# Nanobody replacements against ribosomal protein L30E

The target was bacterial ribosomal protein L30E.

Target sequence: MNDRILSLLGICKRAGKLITGADTTIDSIRKSKAKLVIFANDFSKSSKKSVQTAADECNVKTLTMNRSKEEIGFALGKICGVMTTEDKGFADKLEQLIENESGGELYDKI

Starting nanobody, numbered sequentially rather than by an antibody scheme: EVQLVESGGGVVQPGGSLRLSCAASGFTFLLNDMYWYRQAAGIERELIASINSYGRWRYVDSVKGRFTISRDNSENTMYLQMNSLRAEDTGLYYCASHVFSYIGGRIELQDYWGQGTLVTVSS

Predicted complex (target, then binder):
């Protein structure tokens, strides 16, 4: 079906508002700029722990989307296990879409 | 405001070819992912091909190797080249997009569909 989460991530990236990678995400968290951290469902446990620790210390919300690094890589043109945005509009909409999918109603809510 | 207009459908014999076009207006085409769907009689509309804004594409197994999706961002047009057509390819073909707009500090999402163009593959 249509993948609104990956589509919005693609738009976020082209707008220059998507930060990808563990080190760059941690940097954004530590600078109090990150608005939401998103993990792939197969992100490595050790890297995820490092990012989660930074997010917890800085009170940044994290979500895991039910997409693999490969699925994200196909959509974004680059394999990616963790990302963030510093833009509140994108963060709020991504949060809404990912949380609604956890409730099982993604494509019915648009 | 947003319009998606399909064209290029018709009647062909098995093994034939058709090229579908989807002309888009009313949104920033190059920023948005584009999709082809088809609907056979008595069946729900199915996604068959997609092309994202980076030019990466995806196909369902039943059309891989026979169909080619493409886009021309300078003409705001998406295409579907359909080769080696089979009777089971008969159906109404729709283009679609998810259009995201930044309005008042919020992202708004709207799904848009064309009216469809009919493809009939028969002897």
């Amino acid at each position: 079906m249509n993948d609104r989460i990956l589509s919005l991530l693609g738009i976020c990236k082209r707008a220059g508002k998507l930060i990808t990678g563990a080190d760059t995400t941690i940097d954004s968290i530590r600078k109090s700029k990150a608005k939401l951290v998103i993990f792939a469902n197969d992100f490595s446990k050790s890297s995820k722990k490092s990012v989660q620790t930074a997010a917890d210390e800085c009170n940044v919300k994290t979500l895991t989307m039910n997409r693999s690094k490969e699925e994200i890589g196909f959509a974004l043109g680059k394999i990616c296990g963790v990302m963030t945005t510093e833009d509140k509009g994108f963060a709020d909409k991504l949060e809404q879409l990912i949380e609604n999918e956890s409730g099982g109603e993604l494509y019915d809510k648009i | 405001e947003v319009q998606l207009v399909e064209s290029g459908g018709g009647v062909v014999q098995p093994g034939g070819s058709l090229r579908l076009s989807c002309a888009a207006s009313g949104f920033t085409f190059l920023l948005n992912d584009m999709y082809w769907y088809r609907q056979a009689a008595g069946i729900e509309r199915e996604l068959i091909a997609s092309i994202n804004s980076y030019g990466r594409w995806r196909y369902v197994d039943s059309v891989k190797g026979r169909f080619t999706i493409s886009r021309d961002n300078s003409e705001n047009t998406m295409y579907l080249q359909m080769n080696s057509l089979r009777a089971e390819d008969t159906g109404l073909y729709y283009c679609a997009s998810h259009v995201f707009s930044y309005i008042g500090g919020r992202i708004e999402l709207q799904d848009y569909w064309g009216q469809g163009t009919l493809v009939t593959v028969s002897s």

All structures and outcomes below were predicted by a structural model and remain untested by experiment.

## Design 1

Binder Tyr54, in CDR2, was changed to Gln. Its original contacts were unknown because the starting design could not be placed reliably. Judged against the start, the predicted hold was neither firmer nor looser. Gln54 only grazed target Arg14, Ala75, Leu76 and Gly77, probably too lightly to matter. The start remained the current lead.

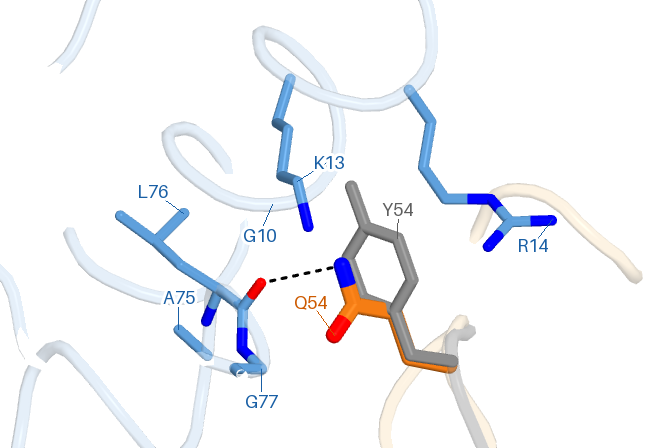
Tyr54 to Gln near target Arg14, Ala75 and Leu76, with the old side chain gray, the new one orange and target residues blue. Each close-up shows one of several predicted models, with close polar atoms joined by dashes; some don't hold up in repeat predictions, and the text doesn't count them.

## Design 2

Arg58 to Leu in CDR2 was paired with Ile107 to Glu in CDR3, neither original residue having known contacts. The pair weakened predicted binding and was dropped. No dependable binding geometry emerged to explain the loss or assign it to either replacement.

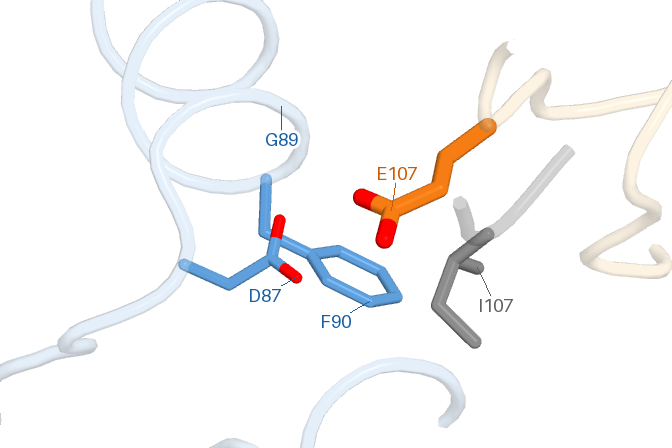
Ile107 to Glu near target Asp87, Gly89 and Phe90, with the old binder superimposed on the new pose.

## Design 3

His98 to Gln altered another CDR3 residue whose partners were undefined. The computed outcome for engagement of the target was essentially no change. Gln98 hydrogen-bonded to target Arg4 and lay against Ile110, apparently with little net benefit, and histidine was retained.

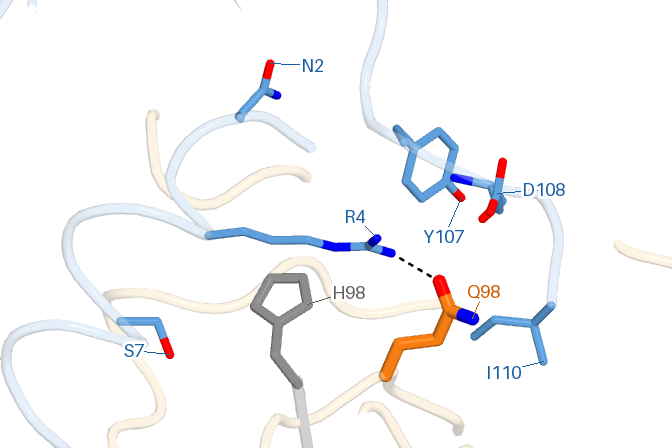
His98 to Gln beside target Asn2, Arg4 and Ile110.

## Design 4

Leu30 to Ser put a small polar side chain in CDR1, in place of a leucine with no assignable contacts. The modelled complex bound more tightly than the start, and this design became the current lead. Ser30 made no lasting contact with the target, so direct interactions did not explain the gain.

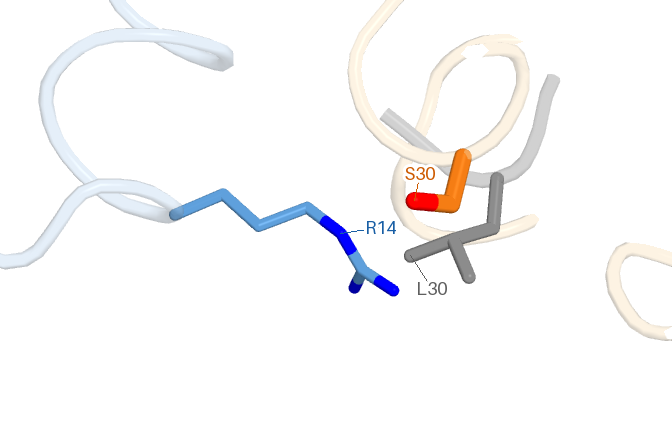
Leu30 to Ser, shown with target Arg14.

## Design 5

Arg56 to Leu replaced a CDR2 residue that rested against target Phe74 and Gly77. Were it adopted, the target would be expected to be held about equally tightly. Leu56 kept the Phe74 contact, suggesting that an uncharged hydrocarbon chain could serve there. Arginine stayed.

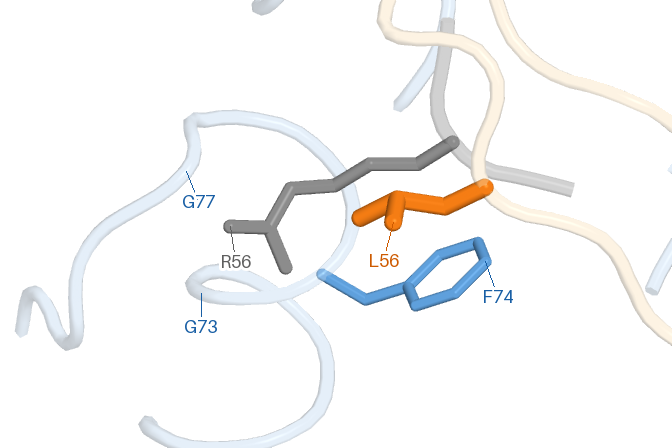
Arg56 to Leu beside target Gly73, Phe74 and Gly77.

## Design 6

Binder His98, which now hydrogen-bonded to target Asn2 and touched Arg4, was changed to Glu. Compared with the current lead, the variant's predicted hold was looser, and it was set aside. Glu98 kept the hydrogen bond and formed a salt bridge with Arg4, but binder Leu47 lost contact with target Asn2. The new charge pair may not have repaid the lost packing and the cost of stripping water from a carboxylate.

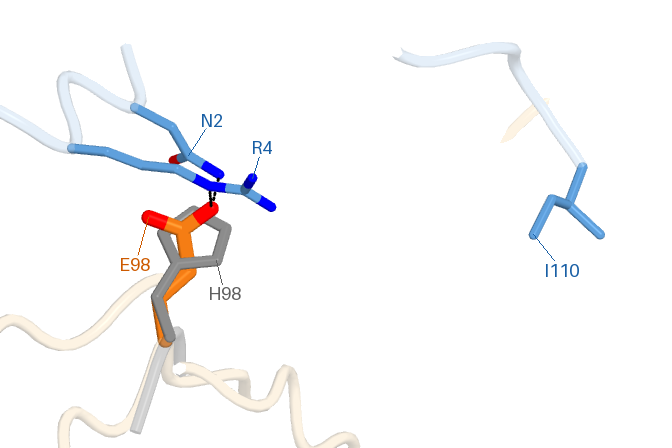
His98 to Glu beside target Asn2, Arg4 and Ile110.

## Design 7

Binder Ile107, which lay against target Phe90 and Lys93, was changed to Asp. The replacement greatly weakened predicted binding and was discarded. The binder could no longer be placed with confidence, plausibly because a short, charged side chain suited neither the aromatic ring nor the hydrocarbon stem of the lysine.

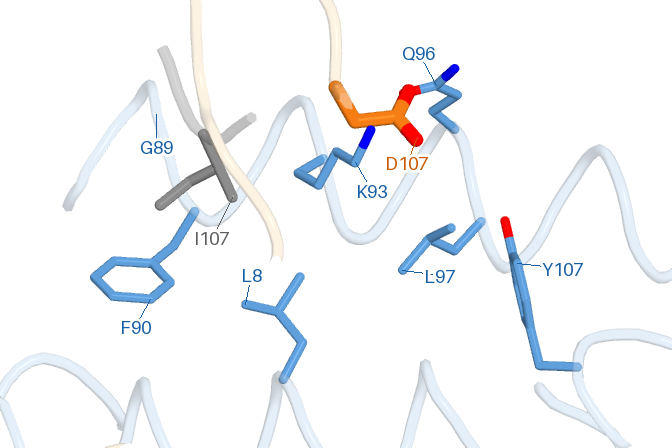
Ile107 to Asp near target Leu8, Phe90 and Lys93, with the variant superimposed on the earlier pose.

## Design 8

Ile107 to Glu presented a longer acid to the same target residues, Phe90 and Lys93. The computed result was a large loss of engagement, so isoleucine stayed. Again the binding geometry was uncertain. Both acids fared badly despite the nearby lysine, suggesting that this site valued nonpolar contact over charge pairing.

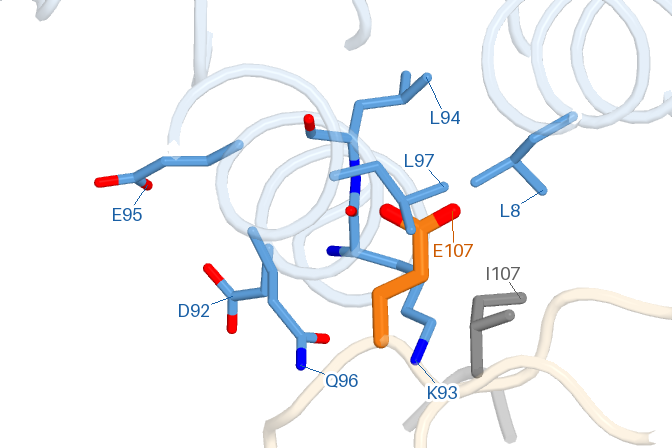
Ile107 to Glu near target Leu8, Lys93 and Leu97, with the variant superimposed on the earlier pose.

## Design 9

Ile107 to Val trimmed one carbon from the side chain facing target Phe90 and Lys93. The modelled complex bound far more tightly than the current lead, and the replacement was carried forward.

Val107 kept both contacts and added target Leu8 and Gly89. Elsewhere in CDR3, Phe100 met target Phe90, Glu108 formed a salt bridge with target Lys93, and the Leu109 backbone hydrogen-bonded to target Arg4. The smaller branched side chain probably let the whole loop settle closer to the target's helices.

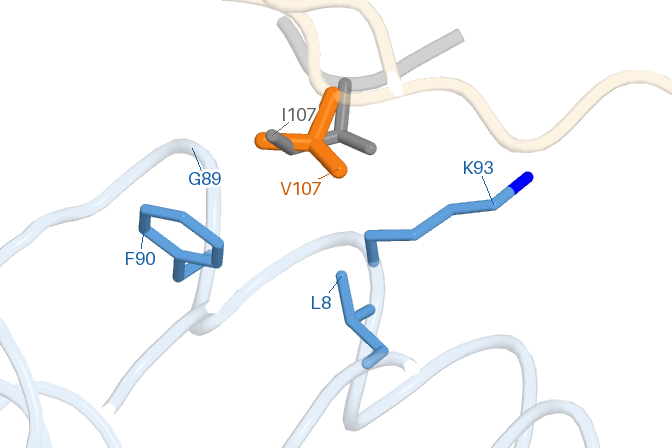
Ile107 to Val among target Leu8, Gly89, Phe90 and Lys93.

## Design 10

Val107 to Leu enlarged the binder residue seated among target Leu8, Gly89, Phe90 and Lys93. If adopted, it was predicted to leave the target held far more weakly, so valine remained. No reliable placement was found. Since isoleucine had also trailed valine, the site seemed to select for size as well as hydrophobicity.

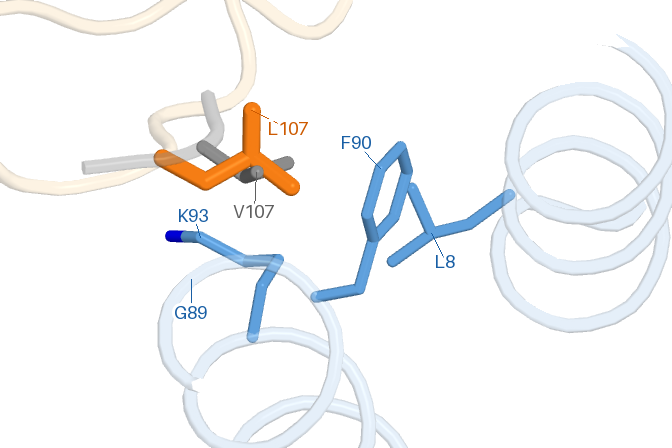
Val107 to Leu with target Leu8, Gly89, Phe90 and Lys93.

## Design 11

Asn52 to Leu was combined with Val107 to Ile. Asn52, in CDR2, had hydrogen-bonded to the backbone of target Phe74, while Val107 touched target Leu8, Gly89, Phe90 and Lys93. Against the current lead, the computed hold was far looser, and neither replacement was kept. The new contacts could not be established. Isoleucine's earlier showing could account for the loss, although leucine's inability to make the side-chain hydrogen bond may have added to it.

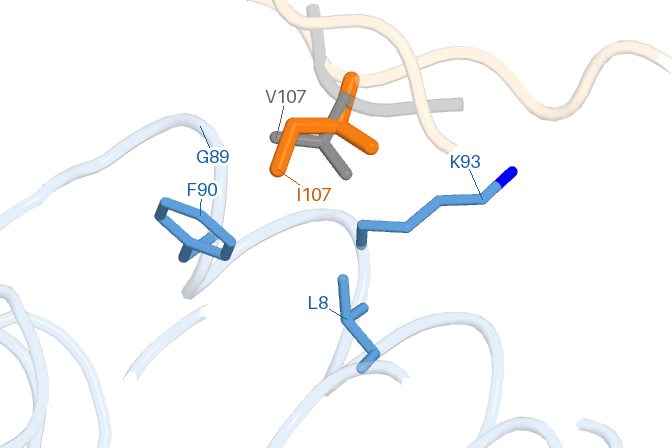
Val107 to Ile with target Leu8, Gly89, Phe90 and Lys93.

## Design 12

Asp33 to Arg reversed the charge of a CDR1 residue that hydrogen-bonded to target Ser7. This sharply weakened predicted binding and was not retained. The variant had no trustworthy docked arrangement. A long cation probably could not reproduce the short acid's bond, and may have been repelled by target Arg4 and Arg14.

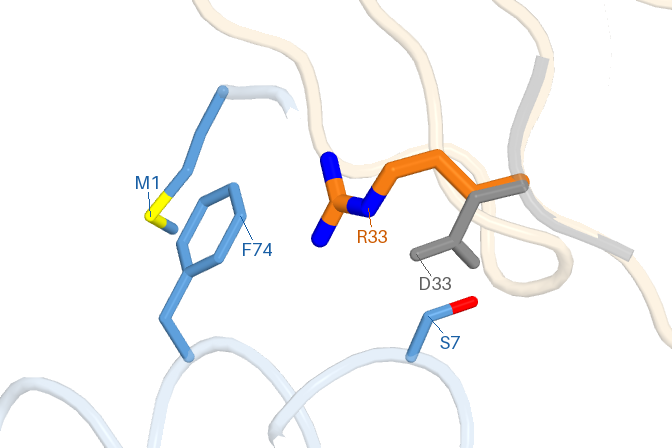
Asp33 to Arg near target Met1, Ser7 and Phe74, with the variant superimposed on the earlier pose.

## Design 13

Tyr54 to Arg and Arg56 to Ser were made together in CDR2. The tyrosine had covered target Arg14, Ala75 and Leu76, while the arginine touched target Phe74 and hydrogen-bonded to the Gly73 backbone. The predicted outcome for engagement was a loss, leaving the current lead in place.

Arg54 hydrogen-bonded to the backbone of target Phe74, and Ser56 lay against that residue, but binder Tyr102 lost its contacts with target Gly89. The new bond probably did not offset the lost packing and backbone bonds, though neither replacement could be singled out.

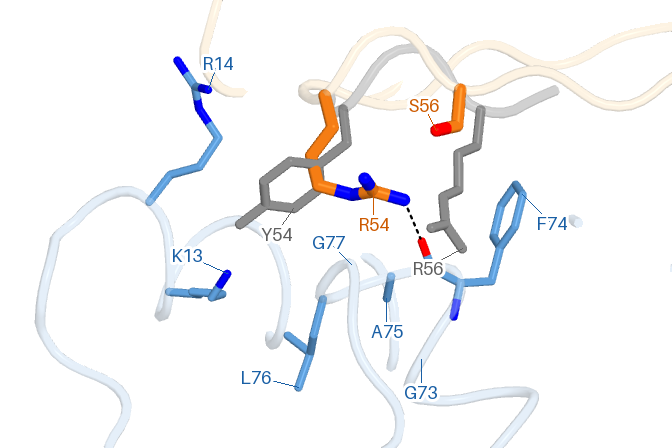
Tyr54 to Arg and Arg56 to Ser near target Arg14, Gly73, Phe74, Ala75 and Leu76.

## Design 14

Asn32 to Val in CDR1 accompanied Tyr102 to Asn in CDR3. Asn32 had only brushed target Ile11, whereas Tyr102 hydrogen-bonded to target Asp87 and the Gly89 backbone and rested on Phe90. The modelled complex bound less tightly than the current lead, and the pair was dropped.

Val32 settled against target Ile11, but Asn102 found no steady partner. Binder Ser30 and Tyr54 gained contacts with target Arg14 and Lys13, respectively. However, binder Asp33 lost its bond to target Ser7, and binder Phe100 and Val107 parted from target Leu8. Removing the tyrosine was a plausible cause, but was not tested alone.

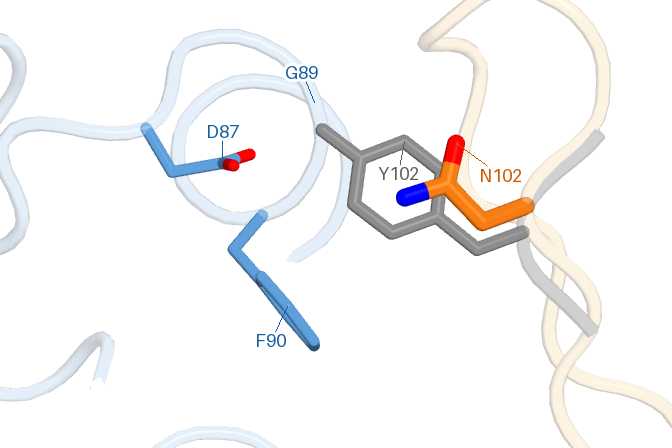
Tyr102 to Asn beside target Asp87, Gly89 and Phe90.

## Design 15

Ser53 to Gly in CDR2 was paired with Glu108 to Ile in CDR3. The serine had grazed target Arg14, and the glutamate had formed a salt bridge with target Lys93. With both adopted, the target was expected to be held more tightly, and this design became the current lead.

Gly53 still only grazed Arg14, and Ile108 made no persistent contact. However, target Arg14 gained a hydrogen bond with the binder's Leu31 backbone and a salt bridge with binder Asp33, while binder Tyr37 bonded to target Asp108. Some contacts with target Met1 and Asn2 were lost. The benefit appeared indirect, perhaps a reseating of the loops, and could not be credited to either replacement alone.

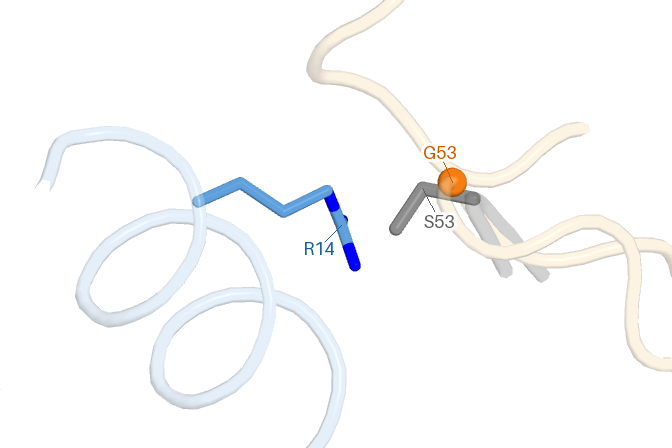
Ser53 to Gly beside target Arg14.

## Design 16

Tyr59 to His in CDR2 came with Phe100 to Thr in CDR3. Tyr59 had skimmed target Ile110, while Phe100 lay against target Ile11 and Phe90. Relative to the current lead, the predicted hold was far looser, and both were discarded.

His59 scarcely reached target Met1, and Thr100 retained only Ile11. Binder Tyr35 and Tyr37 left target Met1, and Tyr37 exchanged its hydrogen bond to target Asp108 for one to Asn2. Losing the aromatic contact with target Phe90 was a likely contributor, though it was not isolated.

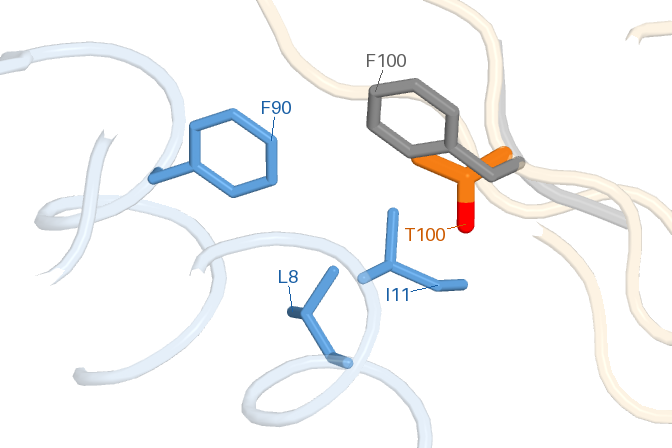
Phe100 to Thr beside target Leu8, Ile11 and Phe90.

## Design 17

Ser50 to Leu enlarged a CDR2 residue that lightly touched target Asn2 and Ile110. It left predicted binding essentially unchanged, and serine was kept. Leu50 reached target Phe74, while binder Tyr35 and Tyr37 changed partners much as in Design 16. Contacts around the target's termini therefore seemed exchangeable at little net cost.

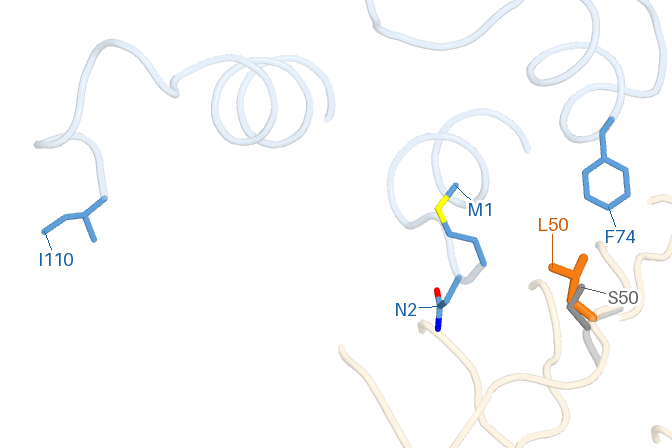
Ser50 to Leu among target Met1, Asn2, Phe74 and Ile110.

## What the target asks of a binder

Design 15 ranked highest, with predicted binding far stronger than that of the start. It carried Leu30 to Ser, Ser53 to Gly, Ile107 to Val and Glu108 to Ile.

Final sequence: EVQLVESGGGVVQPGGSLRLSCAASGFTFSLNDMYWYRQAAGIERELIASINGYGRWRYVDSVKGRFTISRDNSENTMYLQMNSLRAEDTGLYYCASHVFSYIGGRVILQDYWGQGTLVTVSS

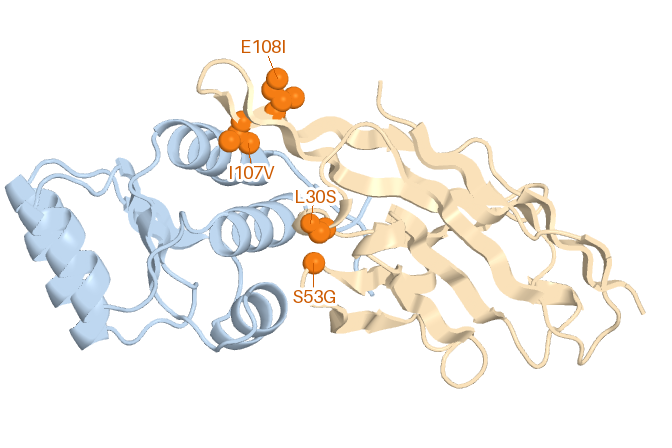
The whole final complex, with the target pale blue, the binder pale orange and side chains that differ from the start as orange spheres.

The predictions most clearly favored a compact nonpolar side chain at binder position 107, facing target Leu8, Gly89, Phe90 and Lys93. Valine far outranked isoleucine and leucine, and acids were poorly tolerated. They also supported keeping the binder's aromatic residues: Phe100 and Tyr102 around target Phe90, and Tyr54 over target Arg14, Ala75 and Leu76. That evidence came from paired replacements, and Gln54 had been neutral in the starting design.

The modelled interface also relied on short polar side chains, with binder Asp33 engaging target Ser7 and Arg14, and binder Asn52 bonding to the target's Phe74 backbone. Binder Tyr35, Tyr37, Leu47 and His98 enclosed the target's termini. Serine was preferred to leucine at binder position 30, Gly53 and Ile108 were favored as a pair, and positions 50 and 56 accepted leucine without gain.

The predictions argued against arginine at binder position 33, glutamate at 98, extra bulk or negative charge at 107, and designs that removed the rings at 100 or 102. Overall, they appeared to reward close fit more consistently than any individual salt bridge.